User: Which surface of the target does this nanobody cover? The target is a protein containing an ATP synthase F1 delta/epsilon subunit N-terminal domain, from unclassified Candidatus Saccharibacteria.

Target: MRVKIYAPFSIYFDGPADSVSATNDTGPFDILPRHKNFISLLKPGKVTVRRAGQKDFSMHVNQAVMHVKSDRVTVFLDV

Starting nanobody: QVQLQESGGGLVQAGGSLRLSCAASGNISLIGLMGWYRQAPGKEREFVAAIFSDGSTVYADSVKGRFTISRDNAKNTVYLQMNSLKPEDTAVYYCASDFRIYWGQGTQVTVSS

Predicted structure:
């Protein structure tokens, strides 16, 4: 699974991952490898990217859009 | 370089409908995500809706069920169909491209009670 987190003119994460955790209007959720197609508006909160054997990457996001397709997760920050 | 031009704004009574258009020109191969944003006087610009090149869509909670975003790739145009309009929908509506690098000049929507 590949994850990219970015805003206009800035990339905050770009790399392989084992999971992504975030929060939307239904609450906290996780994206695992080969997840079905999914698009969601994220609520303000923490986004966490996990990789086995490495420290978690975390950041606080405001409102964002997450797009999941073809084993790729893209988070468009600050919408 | 991409240019975006909004149209279709106007004055409408509460409960009415409008359809906004955003025509894209220039190097349109750079466009993967198109979105609509709005800004009311004295407020920050807020997200309304977005459409991806694969046709998937996402909406702000305040407009879900009332607004529909769509695209016509043959015309390089994105639309916002706004139904059941409320006075709180009054704002300047902006179209924006990938990463909000390219913005239109805005079109005024005014909803009277």

Expert: It covers a largely hydrophobic patch of strands and loops, including target Pro8, Phe9, Ile39, Val65, Phe76 and Val79, alongside polar His67 and Lys69. Numbering is sequential along each chain, with no antibody scheme. Every structure and binding effect here is computed, not measured.

User: What does the first trial, F99W/R100K in CDR3, do?

Expert: The pair is predicted to be tolerated, with no real gain, so the start remains the working design. Binder Phe99 lies against target Tyr6 and Pro8. The larger tryptophan also reaches Ala7, Phe76 and Val79, and hydrogen-bonds to the Leu77 backbone. Lys100 bonds to the target's Asp78 backbone but gives up arginine's Leu77 bond and packing, so the changes may cancel.

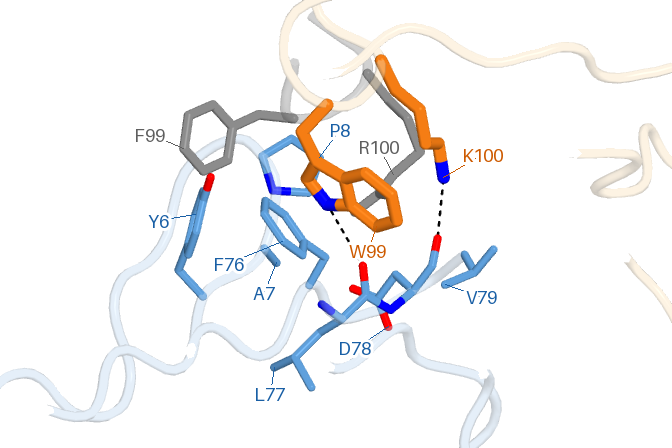
F99W/R100K near target Tyr6, Pro8, Phe76 and Leu77, with old side chains gray, new ones orange and target residues blue. Throughout, dashed lines are the polar contacts of just the one model drawn; some don't hold up in repeat predictions, and the text doesn't count them.

User: And L30S/T57P/D98N, one mutation in each CDR?

Expert: These are expected to hurt, and the binder cannot be placed reliably. Of the original residues, only Thr57 even grazes the target, at Ile39, so lost contacts explain little. Proline might distort CDR2.

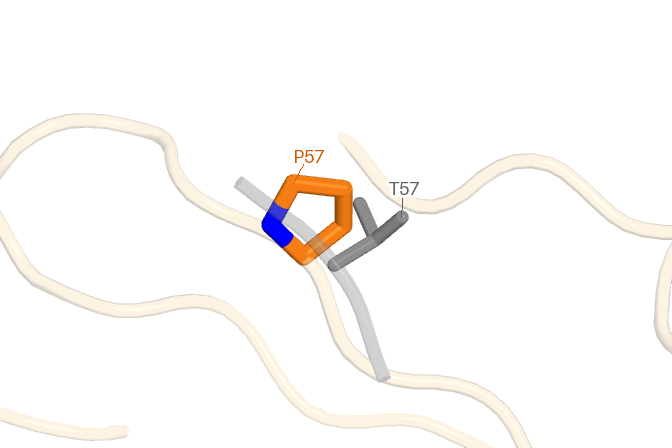
T57P, with no target residue close enough to draw.

User: What about F99I/R100T/I101Q?

Expert: The predicted effect is strongly negative, and the binding mode becomes uncertain. The original CDR3 residues cover target Tyr6, Pro8, Phe9 and Val79. Smaller or more polar replacements probably cover this greasy edge poorly.

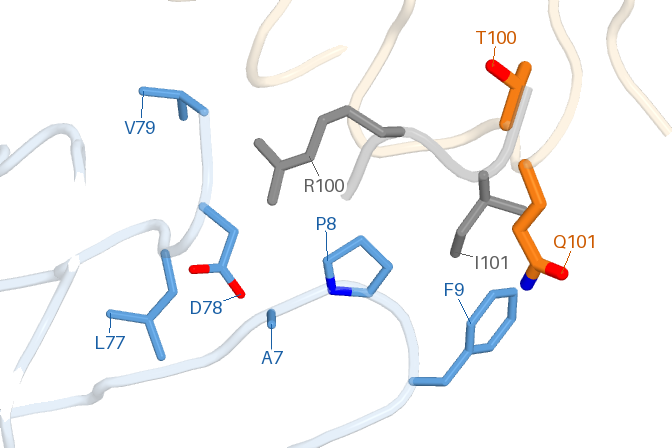
I101Q and R100T laid onto the earlier pose, near target Pro8, Phe9 and Val79.

User: How does F52N/F99Q fare?

Expert: By the model it is far less likely to bind, and no dependable complex emerges. In CDR2, Phe52 rests on target Ile39, Val65, His67 and Phe76, while Phe99 covers Tyr6 and Pro8. Burying polar amides against such surfaces is probably costly.

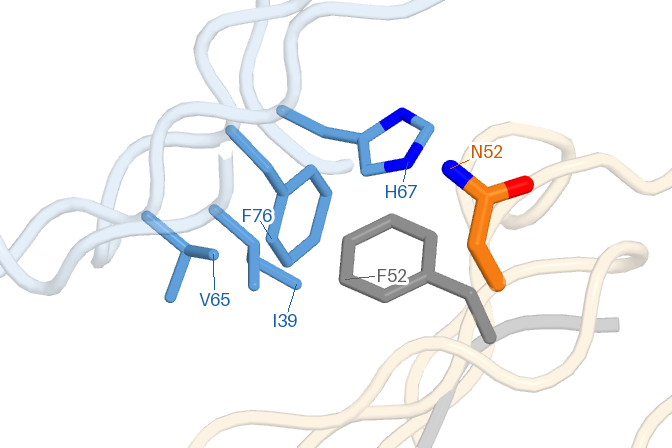
F52N beside target Ile39, Val65, His67 and Phe76.

User: And L33E/F52H/R100H?

Expert: This is predicted to be very damaging, with no trustworthy placement. Glutamate puts a charge where Leu33 of CDR1 meets target Phe76, and histidine makes binder position 52 more polar. Either could be responsible, as could losing Arg100's bond to target Leu77.

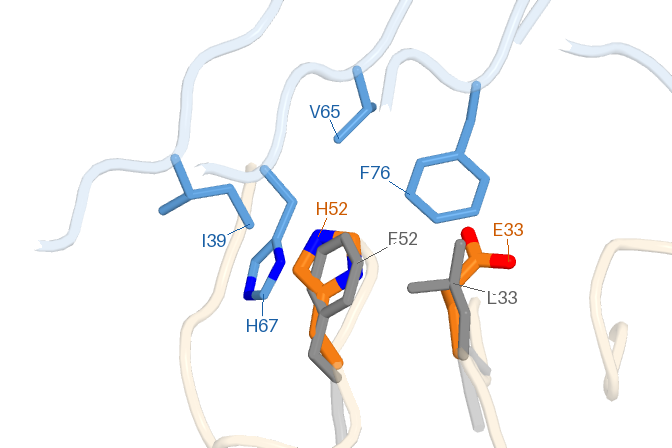
F52H and L33E laid onto the earlier pose, near target Ile39, His67 and Phe76.

User: What happens with L33W/S56V/T57L?

Expert: It is far inferior by the score, and its position on the target is unresolved. Valine cannot replace the hydrogen bond from binder Ser56's hydroxyl to target His67, and tryptophan may crowd target Phe76. Hydrophobicity alone does not seem sufficient.

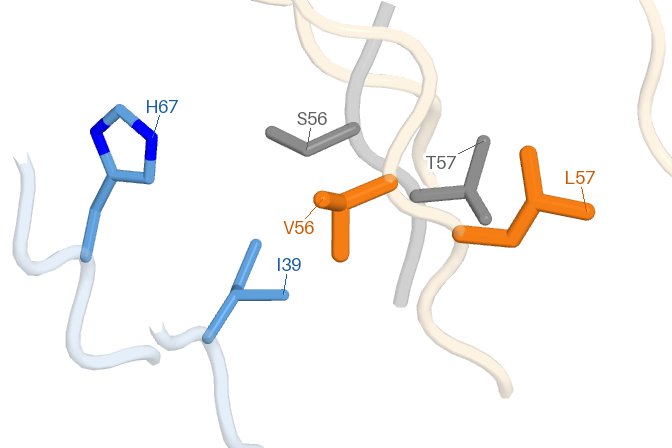
S56V and T57L near target Ile39 and His67.

User: And D54L/V58L/R100E?

Expert: These are expected to hurt badly, again leaving no reliable pose. Leucine cannot keep binder Asp54's hydrogen bond to target His67 or its salt bridge to Lys69. Leu58 may also fit poorly where valine meets target Ile39, Leu41 and Val65, and Glu100 reverses a charge. The effects cannot be separated.

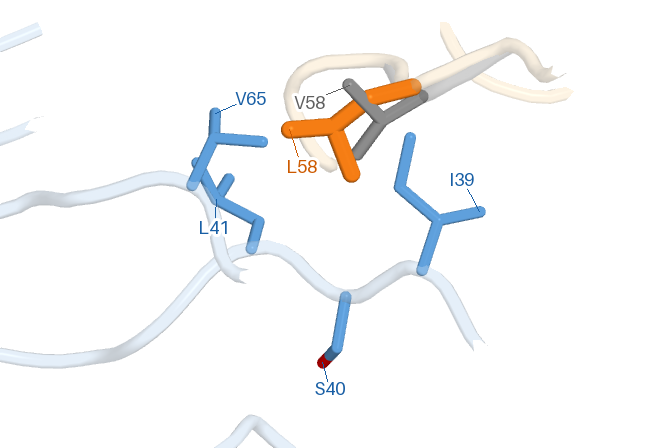
V58L laid onto the earlier pose, near target Ile39, Leu41 and Val65.

User: What does G32I/F99W do?

Expert: The predicted effect is neutral, so the start stays the working design. In CDR1, Ile32 just brushes target Phe76, whereas glycine has no lasting contact. Trp99 again spreads over more of the target and bonds to the Leu77 backbone, but binder Arg100 loses its own bond there, which may offset the gain.

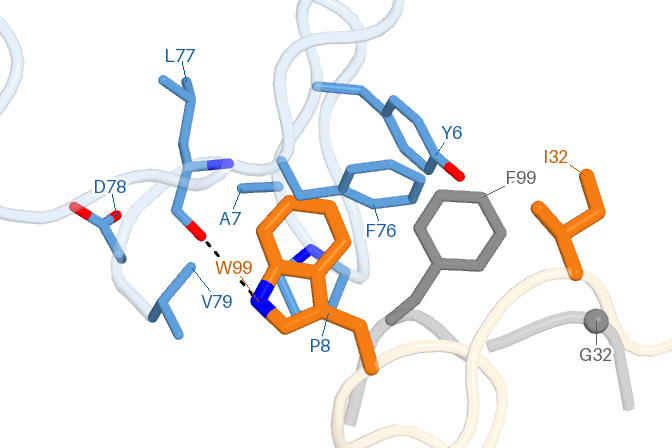
F99W and G32I near target Tyr6, Pro8, Phe76 and Leu77.

User: And F52I/T57A/F99W?

Expert: This is predicted to be highly advantageous, and it becomes the working design. Ile52 keeps target Ile39, His67 and Phe76 but releases Val65, and Ala57, like threonine, only skims Ile39. Trp99 adds target Phe76 and Val79 and takes over the Leu77 bond. Binder Phe47, in the framework, now reaches target Gln63, and Ile101 reaches Pro8, while Val58 leaves Leu41.

Since both earlier tryptophan variants are neutral, the CDR2 mutations probably contribute, perhaps by letting the binder settle differently.

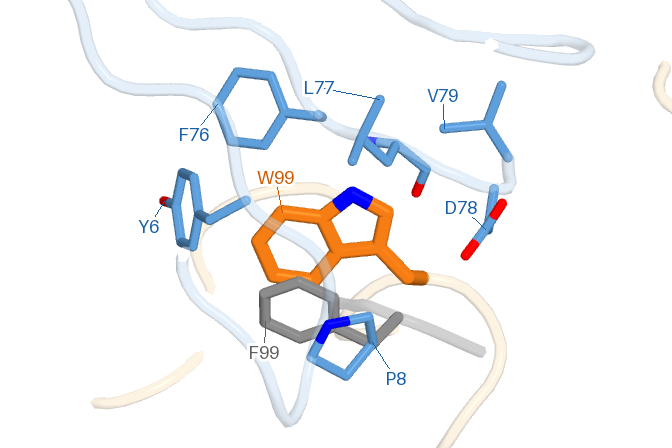
F99W with the old binder laid onto the new pose, near target Pro8, Phe76, Leu77 and Val79.

User: How does S56W/Y59S/D98N compare with that?

Expert: It is less likely to bind, by the model. Trp56 keeps serine's contact with target Ile39 and adds Asn37, while binder positions 59 and 98 stay at the fringe of Leu41 and Pro8. The contacts do not explain the decline.

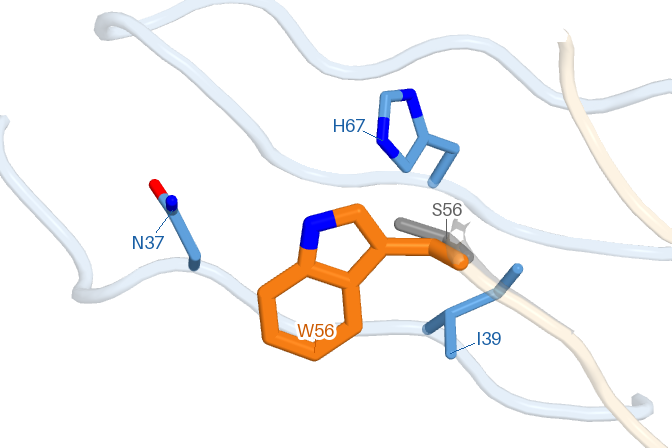
S56W near target Asn37, Ile39 and His67.

User: And V58T/I101F?

Expert: The pair is inferior by the score. Thr58 keeps valine's contacts with target Ile39, Ser40 and Val65 and adds a hydrogen bond to the Leu41 backbone. Phe101 holds target Phe9 but loses Pro8. That loss, or a polar group in a hydrophobic spot, may outweigh the new bond.

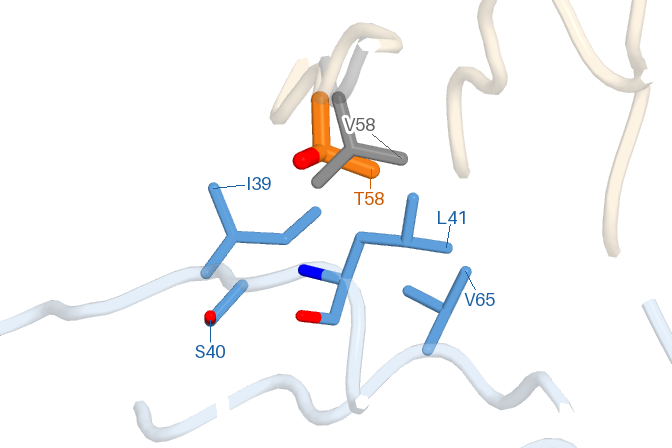
V58T beside target Ile39, Ser40, Leu41 and Val65.

User: What about G32I/I101V?

Expert: It is expected to help, and both mutations join the working design. Ile32 now lies against target Phe76, offering a nonpolar surface that glycine lacks. The smaller Val101 still covers target Pro8 and Phe9. The added packing is a plausible cause, though neither mutation is tested alone.

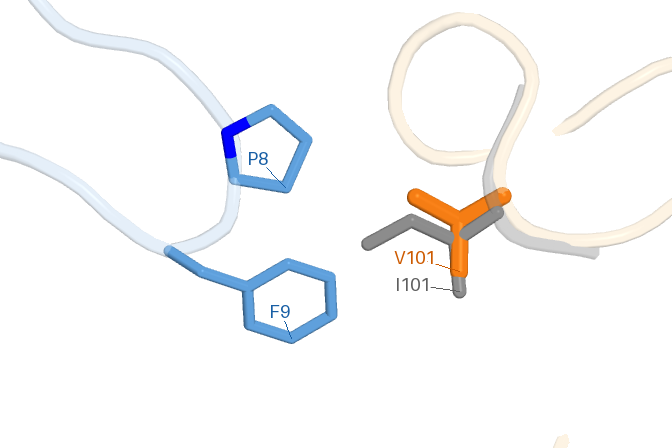
I101V next to target Pro8 and Phe9.

User: And L33F/I52L/D54E?

Expert: The predicted effect is negative. Phe33 trades target Phe76 for Val79, and Leu52 keeps His67 and Phe76 while also meeting Ile39. Glu54 still bonds to target His67 but loses the Lys69 salt bridge, suggesting that the shorter aspartate positions its charge better.

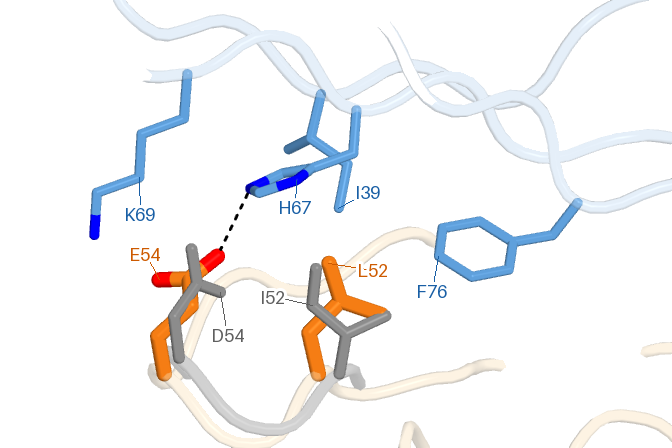
I52L and D54E near target Ile39, His67, Lys69 and Phe76.

User: What comes of L33V/D98Y/R100M?

Expert: It is far less likely to bind, by the model. Val33 retains target Phe76, and Tyr98 settles against Pro8 and Val79, where aspartate hardly reaches Pro8. However, Met100 lacks arginine's contact with target Val79, and Trp99 slips off Ala7. These shifts only partly explain so large a drop.

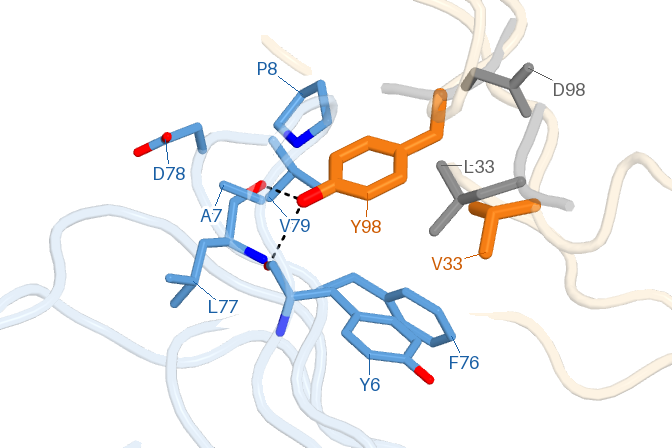
D98Y and L33V near target Pro8, Phe76 and Val79.

User: And V58A/D98Y/V101I?

Expert: These are predicted to be damaging. Tyr98 bonds to the backbone of target Tyr6 and Leu77 and contacts Phe76 and Val79, but Trp99 loses its hold on Phe76, Leu77 and Val79. The two aromatic side chains seem to compete for one site. Ala58 also loses target Ser40, and Ile101 leaves Pro8 and Phe9.

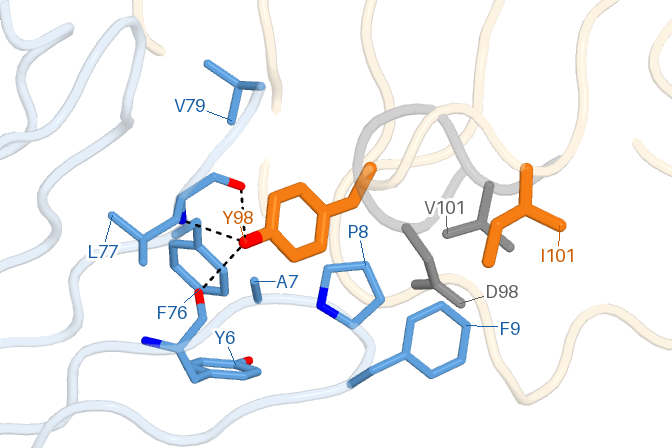
D98Y and V101I near target Tyr6, Pro8, Phe9, Phe76 and Leu77.

User: What about A57T/D98N/W99L?

Expert: This is expected to hurt considerably. Binder positions 57 and 98 remain marginal contacts. Leu99 keeps target Ala7, Pro8 and Phe76 but loses Tyr6, Val79 and the Leu77 bond, having neither tryptophan's breadth nor its ring NH. That is the likeliest cause, although restoring Thr57 or adding Asn98 could contribute.

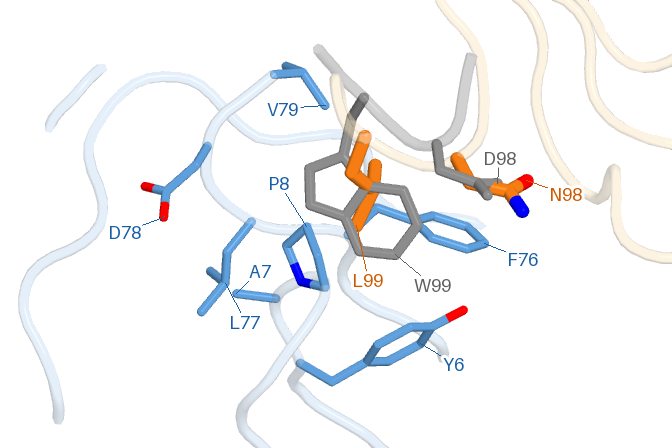
W99L and D98N near target Tyr6, Pro8, Phe76, Leu77 and Val79.

User: Which design is best overall?

Expert: The one carrying G32I/F52I/T57A/F99W/I101V. It is far superior to the start by the score, with moderate confidence in its predicted interface.

Final nanobody: QVQLQESGGGLVQAGGSLRLSCAASGNISLIILMGWYRQAPGKEREFVAAIISDGSAVYADSVKGRFTISRDNAKNTVYLQMNSLKPEDTAVYYCASDWRVYWGQGTQVTVSS

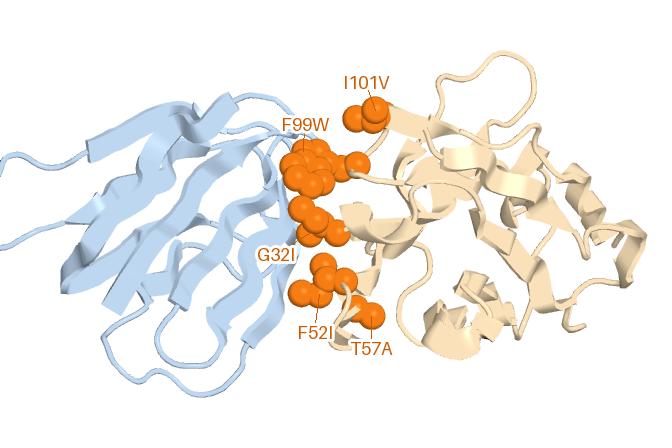
The whole final complex, with the target pale blue, the binder pale orange and side chains that differ from the start as orange spheres.

User: So what does this target want from a binder?

Expert: The predictions favor compact hydrophobic side chains around target Phe76: Ile32, Leu33 and Ile52. With these they favor Trp99, spanning target Tyr6 to Pro8, Phe76 and Val79 while bonding to the Leu77 backbone. Valines suit binder position 58, against target Ile39 and Val65, and position 101, against Pro8 and Phe9. Positions 56 and 57 stay small.

On the polar side, the predictions favor Asp54 facing target His67 and Lys69. The best design also keeps Arg100 and framework Tyr37 against target Val79, Phe47 against Leu41 and Gln63, and Lys64 paired with Asp25.

They disfavor polar residues at binder positions 33, 52 and 99, replacing Asp54, and tyrosine or asparagine at 98. Because these mutations all come in groups, such single-position preferences remain inferences.